Target, an acylphosphatase from Candidatus Roizmanbacteria: MLTRAHLYVIGDVIKVGFRAWARIQIHAYNLTGWIRNVYHKPEIFGPHGGVEMVLQGKEQDIQGAIEAIRQGSPFSRIDDIEIKHEDPTETFQEFTVLKSESFNHRG

Starting binder, a nanobody (VHH) of 116 residues: EVQLVESGGGLVQAGGSLRLSCAASGSTVSTNFVGWYRQAPGKQRVVVASIIDADKTGYSNSVKGRFTISRDNAKNTVYLQMNSLKPEDTAVYYCWLLDGNMDLYWGQGTQVTVSS

In silico complex, binder last:
């Protein structure tokens, strides 16, 4: 059954190394969705920004990917991950790295 | 066009060693992130080794101390030295490359079979 998780990853995670590591982890779990840096939402991420992700796929694959991300990587420091479970209202063909400044104007 | 071709797989007894190679074309291993993942029948893919940034390497806990990833920039080739092999290491091994656009490429894989 298709499920959706919306993740807000807080920490020293803006660097290219984190998104690269996450992209590879998500591929290994056969998930779709997207990832982007967010620089303009201090109420969510604090003054230095963070990473926003959407993951869609089987719930067990999402849980596996979140645990891999939560364990972290040599490329980043994760301080917190806020997870919102959502109903999937769309589908994705792949997992995409979005531009940091697409229509995200709230910051 | 980016292409990755794995080789060096085969049948080996437990405790043995293999060295996998991944020849890249259409992109460079020196300026991109590279690594290996494996997939055993009926299992999820597992990322086993990576090189990102200049020389930062990462390994899964199941292979740390036994596997070593390296690259030869002049040959545009990535290697995985696998020592102290266990039956649990039996899988198809794929190399991957992530370029500056965050596009991910992988090869057709090479089979590694570790018998007891």
């Amino acid at each position: 059954m298709l499920t959706r998780a919306h993740l807000y990853v807080i920490g020293d995670v803006i660097k290219v190394g984190f998104r690269a590591w996450a992209r590879i982890q998500i591929h290994a779990y056969n998930l779709t969705g997207w990832i982007r840096n967010v620089y303009h939402k201090p109420e969510i991420f604090g003054p230095h920004g963070g990473v926003e992700m959407v993951l869609q796929g089987k719930e067990q694959d999402i849980q596996g990917a979140i645990e891999a991300i939560r364990q972290g990587s040599p490329f980043s420091r994760i301080d917190d991950i806020e997870i919102k479970h959502e109903d999937p209202t769309e589908t994705f063909q792949e997992f995409t790295v979005l531009k940091s400044e697409s229509f995200n104007h709230r910051g | 066009e980016v292409q990755l071709v794995e080789s060096g797989g085969g049948l080996v007894q437990a405790g043995g060693s293999l060295r996998l190679s991944c020849a890249a074309s259409g992109s460079t291993v020196s300026t991109n992130f590279v690594g290996w993942y494996r997939q055993a029948p009926g299992k999820q893919r597992v990322v086993v080794a990576s090189i990102i940034d200049a020389d930062k390497t990462g390994y899964s806990n199941s292979v740390k101390g036994r596997f070593t990833i390296s690259r030869d920039n002049a040959k545009n080739t990535v290697y995985l030295q696998m020592n102290s092999l266990k039956p649990e290491d039996t899988a198809v091994y794929y190399c991957w490359l992530l370029d500056g656009n965050m596009d991910l490429y992988w090869g057709q894989g090479t089979q590694v079979t570790v018998s007891s």

The site is mainly helical, taking in the target's V16, G17, R19, A20, W21, R23, I24, Q25, H27, A28, Y29, D61 and Q71. Loop residues N30, S73, P74 and F75 and strand residue V97 complete it. Numbering runs sequentially along each chain and follows no antibody scheme.

All structures and binding effects here come from computation, and none is measured. Each mutant is built on the best design so far, called the template, and compared with it. The first template is the starting nanobody, which has no reliably modelled position on the target.

The first mutant carries I52T and G58R in the binder's CDR2, where neither old residue has a dependable partner. It ranks worse. Trading a hydrophobic side chain for a small polar one and adding a long positive one leaves the pose uncertain, so no contact can explain the result.

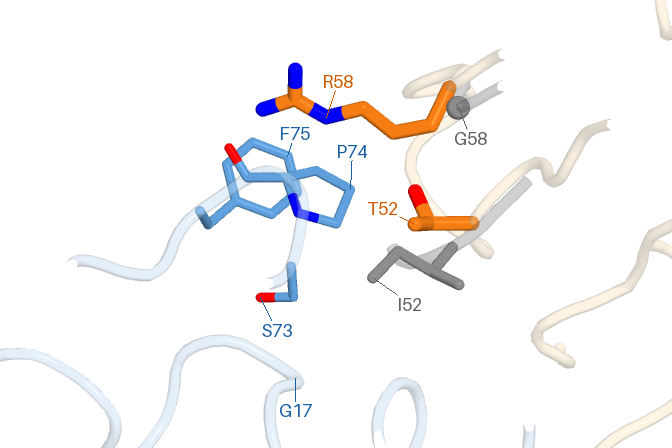
Binder swaps I52T and G58R with target G17, S73, P74 and F75, showing old side chains in gray, new ones in orange and target residues in blue. Dashes in these pictures mark polar contacts in a single prediction; the text counts only contacts that most of the models share.

T57V replaces a hydroxyl with a methyl in CDR2, and L104G removes a side chain from CDR3. Neither original residue has an assignable contact. The mutant is predicted to bind more weakly, and its placement is still unresolved.

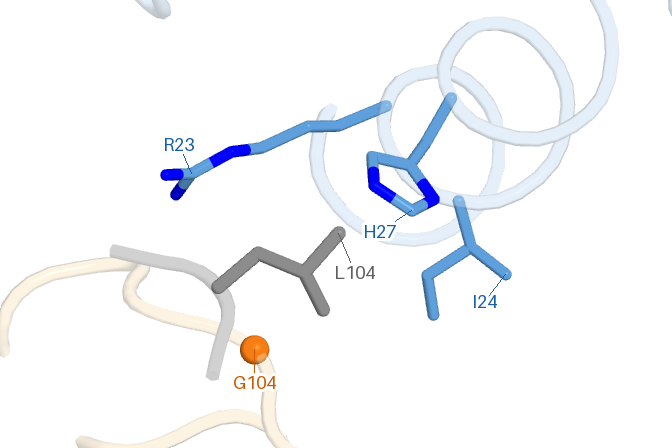
L104G with target R23, I24 and H27.

L98N and L104Y change two CDR3 leucines, both without known partners, to an amide and an aromatic ring. The result is a poorer predicted binder. Losing hydrophobic surface at 98 could matter, but there is no trustworthy pose to check this against.

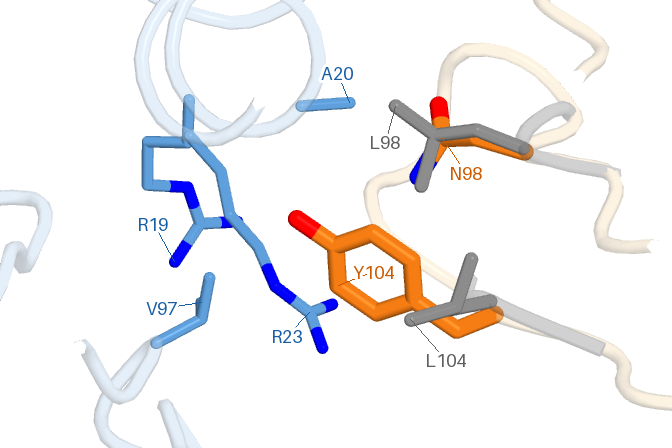
L98N and L104Y with target R19, A20, R23 and V97, the old binder overlaid on the new pose.

The same leucines next become glycine and phenylalanine, in L98G and L104F. This mutant ranks worse. It also fails to settle on the target, and the effects of the two swaps cannot be separated.

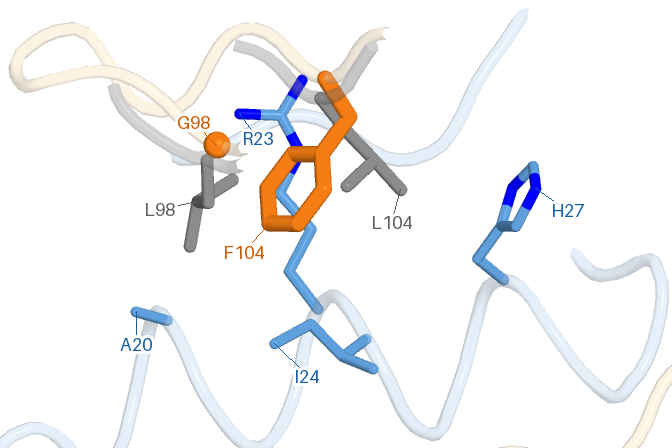
L98G and L104F with target A20, R23, I24 and H27.

L104Y now appears alone, replacing a leucine whose contacts remain undefined. Predicted binding weakens. The pose stays uncertain, but this time the loss belongs to the tyrosine, since L98 is intact.

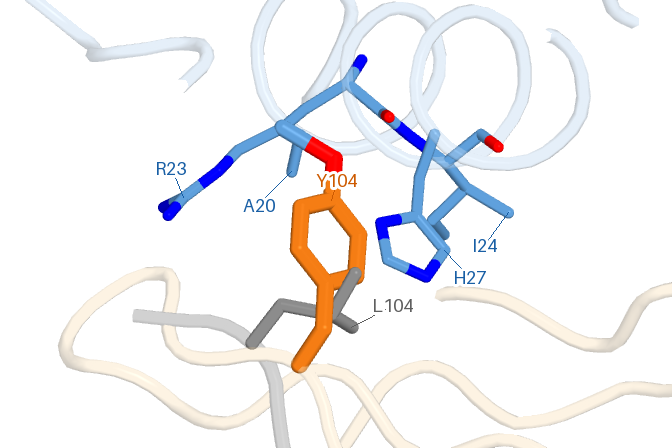
L104Y with target A20, R23, I24 and H27.

L104W puts a still larger ring in place of that leucine. The mutant ranks worse, again with no dependable contacts. Together with the tyrosine result, this suggests that extra aromatic bulk at 104 does not help anchor the starting nanobody.

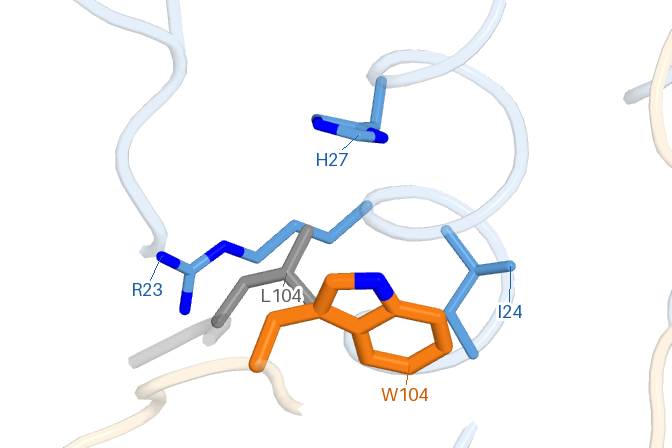
L104W with target R23, I24 and H27.

Back in CDR2, I52D adds a negative charge and K56I removes a positive one, at positions with no established partners. The mutant is a poorer predicted binder and offers no firm pose to explain why. The starting sequence remains the template.

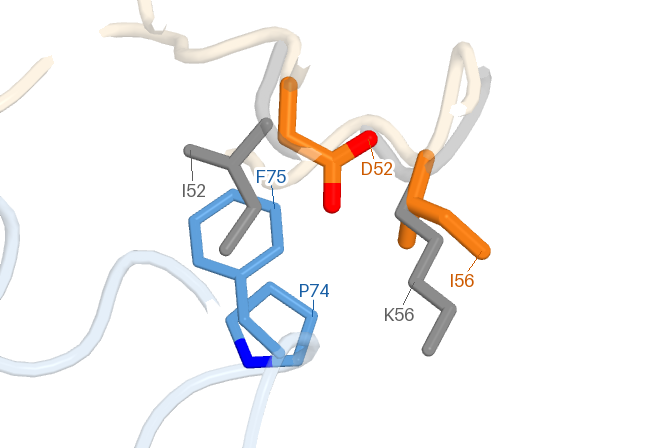
I52D and K56I with target P74 and F75, the old binder overlaid on the new pose.

S50T and I52D in CDR2 come together with L98I in CDR3. None of the three old residues has a reliable contact. The modelled interface improves greatly, and all three swaps enter the template.

A defined pose now emerges. The binder's T50 lies against target W21, D52 against F75, and I98 against A20 and the side of R23. Threonine and isoleucine both branch close to the backbone, and such compact, constrained side chains may suit a helix face. No swap can take the credit alone, and I52D has already appeared in a mutant that ranked worse.

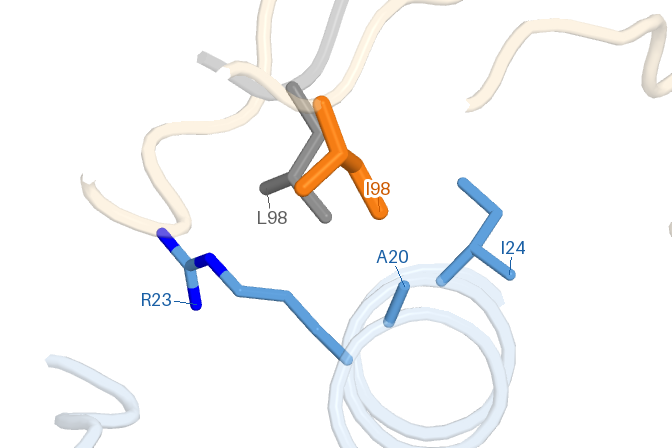
L98I with target A20, R23 and I24.

G58F adds a ring in CDR2 where the template's glycine only grazes target P74. The mutant is predicted to bind more tightly and becomes the template. F58 rests against target W21, while the binder's T50 shifts from W21 to F75. As the only swap, G58F owns the gain, probably because it covers an aromatic surface that glycine cannot reach.

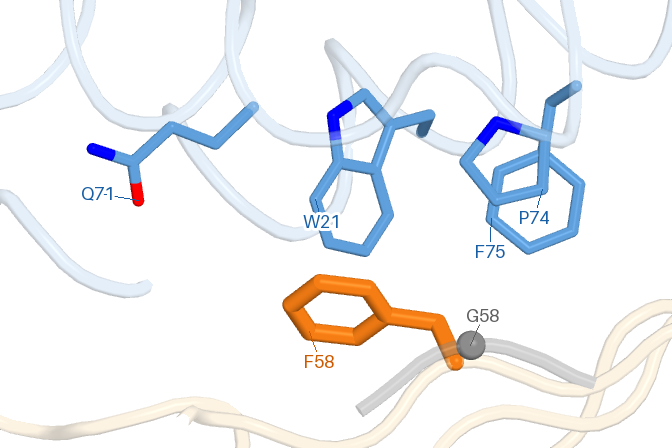
G58F with target W21, Q71, P74 and F75.

F58I and I98L replace the ring touching target W21 and the isoleucine touching A20 and R23. This mutant ranks far worse.

I58 meets P74 and F75 instead of W21, and L98 keeps only A20. In the binder's framework, Y37 loses its hydrogen bond to target H27 and Q44 loses its bond to the A28 backbone, although R45 gains a bond to H27. Both swaps preserve hydrophobic character, so shape is the likelier problem, and the framework changes suggest that the whole nanobody shifts.

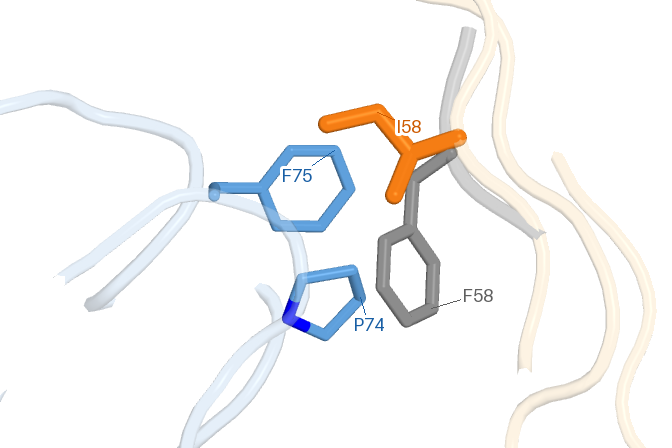
F58I with target P74 and F75, the old binder overlaid on the new pose.

N32I and F33M alter CDR1. The binder's N32 has no lasting contact, while F33 sits against target V16, G17, A20 and F75. The pair gives a better predicted binder and is carried forward.

I32 just brushes A20, and M33 covers G17, A20, W21 and F75. The binder's T50 regains W21, and F58 reaches Q71. Target G17 and A20 leave a shallow patch beside large rings, which a flexible methionine may follow better than a rigid phenylalanine. The isoleucine's share of the gain is unknown.

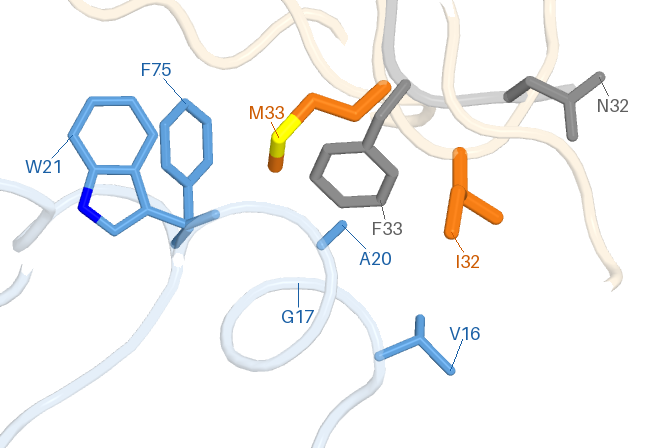
N32I and F33M with target V16, G17, A20, W21 and F75.

M33W enlarges the residue covering target G17, A20, W21 and F75, and D52M replaces the aspartate beside F75. Predicted binding becomes much weaker.

W33 retains the helix contacts but loses F75, and M52 touches P74 and F75. The binder's F58 picks up P74, but T50 loses both aromatic partners and framework V47 loses Q25. The added bulk may hold neighbouring residues away from the target, though either swap could be responsible.

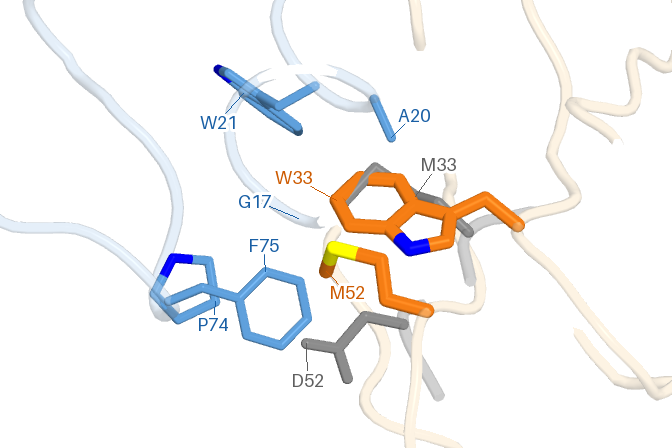
M33W and D52M with target G17, A20, W21, P74 and F75.

T50S, D52I and F58G return CDR2 to its starting sequence. In the template all three residues touch target F75, with T50 and F58 also on W21 and F58 on Q71. The modelled interface deteriorates sharply.

S50 hardly reaches W21, I52 keeps F75, and G58 has no persistent partner. The binder's M33 also loses G17 and F75, and V47 loses Q25. The CDR1 and CDR3 swaps cannot sustain the template's standing by themselves, so the remodelled CDR2 appears to support contacts beyond its own.

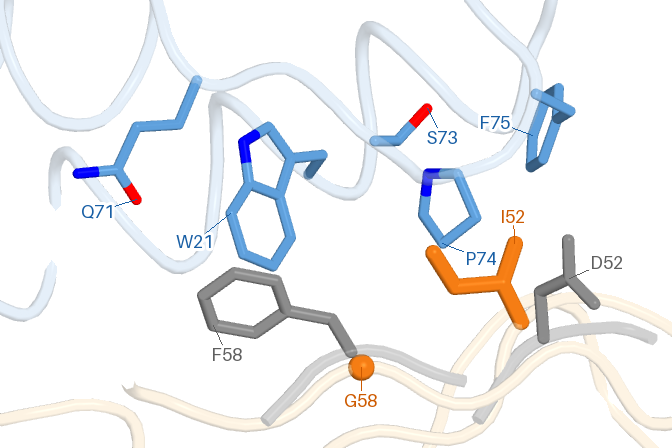
D52I and F58G with target W21, Q71, S73, P74 and F75.

I32N and M33F restore the original CDR1, and F58A trims the CDR2 ring to a methyl. These remove a light touch on target A20, the methionine over G17, A20, W21 and F75, and the ring against W21, Q71 and F75. The mutant is a far poorer predicted binder.

N32 makes no stable contact, and both F33 and the unchanged T50 miss W21. A58 touches W21, P74 and F75, but with little surface to offer. Thinner coverage of W21 is a plausible cause.

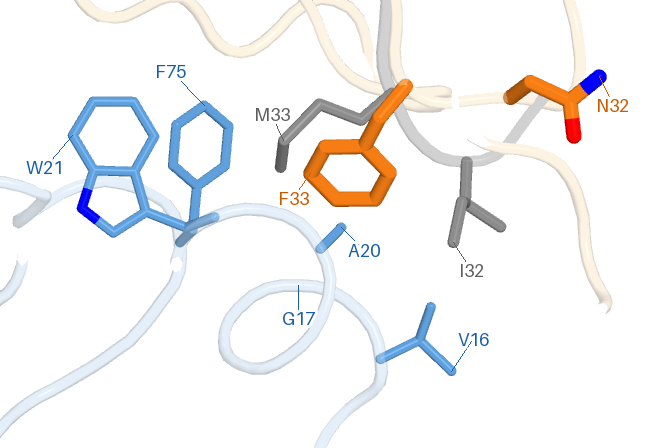
I32N and M33F with target V16, G17, A20, W21 and F75.

I32N recurs with F58Y and L104F. Beforehand, I32 skims target A20, F58 meets W21, Q71 and F75, and L104 lies along R23, I24 and H27. This combination ranks much worse.

N32 is disengaged, Y58 exchanges Q71 for P74, and F104 keeps the leucine's partners. The binder's M33 and T50 both lose W21, and V47 loses Q25. Larger rings may disturb the fit around them, but the loss of I32 confounds that reading.

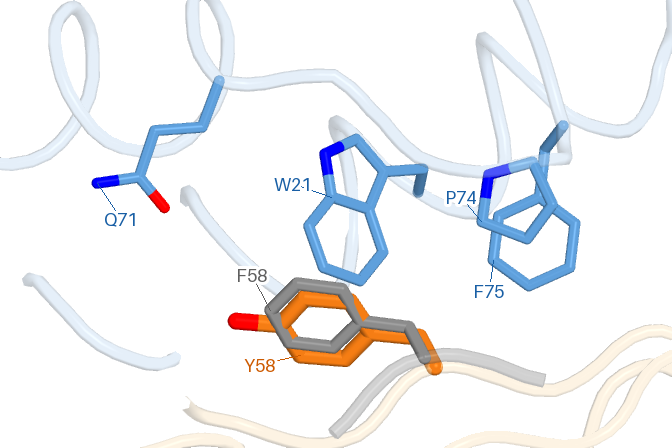
F58Y with target W21, Q71, P74 and F75.

F58W expands the ring beside target W21, Q71 and F75, while W96V shrinks the CDR3 residue resting on I24. The mutant is predicted to bind far more weakly.

W58 touches W21, Q71, S73 and P74 and hydrogen-bonds to the G72 backbone, and V96 still reaches I24. The binder's M33 adds I24, and Q44 bonds to target D61, but neither W58 nor T50 meets F75. The new contacts do not compensate, perhaps because F75 is less covered or because valine buries much less of I24.

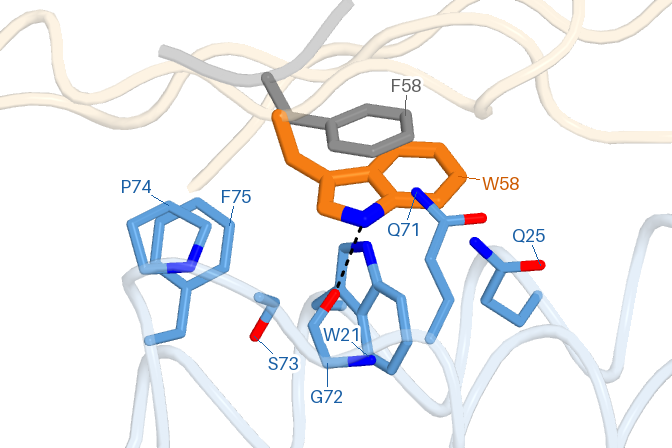
F58W with target W21, Q25, Q71, G72, S73, P74 and F75.

T50S, K56L and I98F change the residues touching target W21 and F75, P74, and A20 and R23, respectively. The modelled interface deteriorates greatly.

S50 holds no steady partner, L56 meets P74 and F75, and F98 stays on A20 and R23. The binder's M33 loses G17, F58 loses W21, and the hydrogen bond to target H27 passes from Y37 to R45. Serine again engages poorly, pointing to a role for threonine's methyl, though a ring at 98 could also displace the binder.

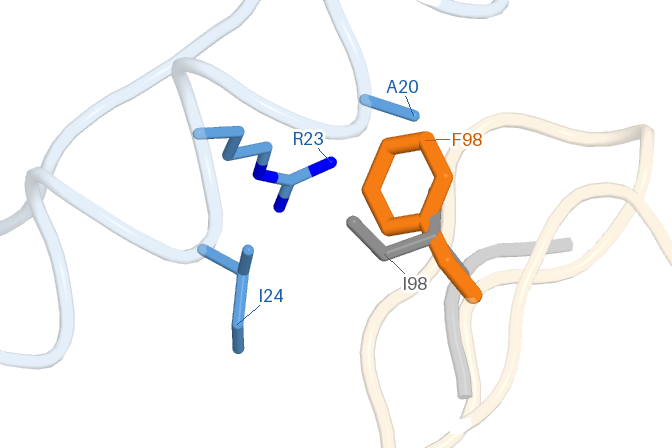
I98F with target A20, R23 and I24.

F58H makes the ring against target W21, Q71 and F75 smaller and more polar. D103N neutralizes a CDR3 residue that only glances off R23. The mutant ranks better and becomes the template.

H58 keeps W21 and F75 and forms a hydrogen bond to the Q71 backbone. N103 remains marginal, and the binder's M33 loses W21. Histidine plausibly fits because it offers both a flat face for the aromatics and a polar edge for the backbone. Its effect is not isolated, however, and the contacts do not explain what D103N contributes.

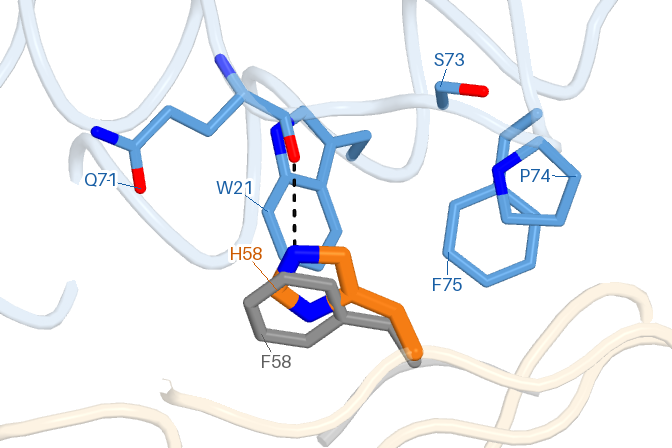
F58H with target W21, Q71, S73, P74 and F75.

This last template is the best design overall. It carries N32I, F33M, S50T, I52D, G58H, L98I and D103N, ranks far better than the start, and has a confidently predicted interface.

Final sequence: EVQLVESGGGLVQAGGSLRLSCAASGSTVSTIMVGWYRQAPGKQRVVVATIDDADKTHYSNSVKGRFTISRDNAKNTVYLQMNSLKPEDTAVYYCWLIDGNMNLYWGQGTQVTVSS

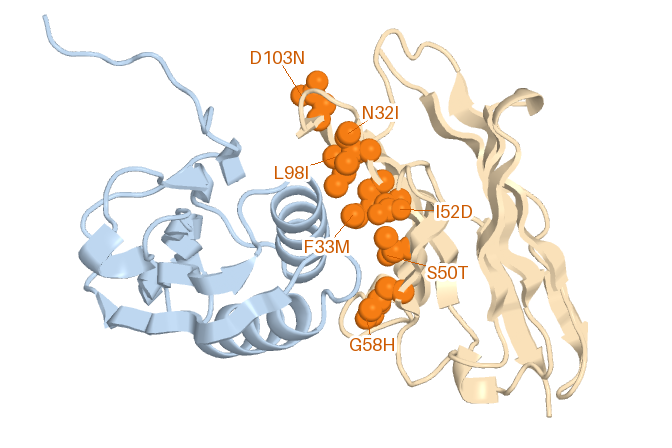
The final complex, with the target in pale blue, the binder in pale orange and side chains that differ from the start as orange spheres.

The predictions favor a binder that covers target W21 and F75 while lying closely along the helix from V16 to H27. CDR2 handles the aromatic patch with threonine at 50 and a modest ring at 58, either phenylalanine or a histidine able to bond to the Q71 backbone. D52 and K56 sit beside F75, with K56 also on P74. In CDR1, the favored pair is isoleucine at 32 against V16 and flexible methionine at 33 over G17, A20 and F75.

CDR3 supplies hydrophobic side chains along the helix: W96 on target I24, I98 on A20 and R23, and L104 on R23, I24 and H27. The binder's M102 touches V16, R19, A20 and V97, and its backbone bonds to R23. The framework extends the interface, with Y37, Q44 and R45 hydrogen-bonding around target H27, A28 and N30, V47 against Q25, and W106 against H27. M102 and these framework residues are never varied, so their importance is inferred from the pose alone.

The predictions disfavor tyrosine or tryptophan at 104, at least in the starting nanobody, and glycine at 58. With less certainty, since these swaps come in combinations, they also disfavor serine at 50, rings at 33 or 98, leucine at 98, valine at 96, and aliphatic residues or larger rings at 58. Added bulk or a new hydrogen bond is not enough when the neighbouring residues lose their hold on W21 and F75.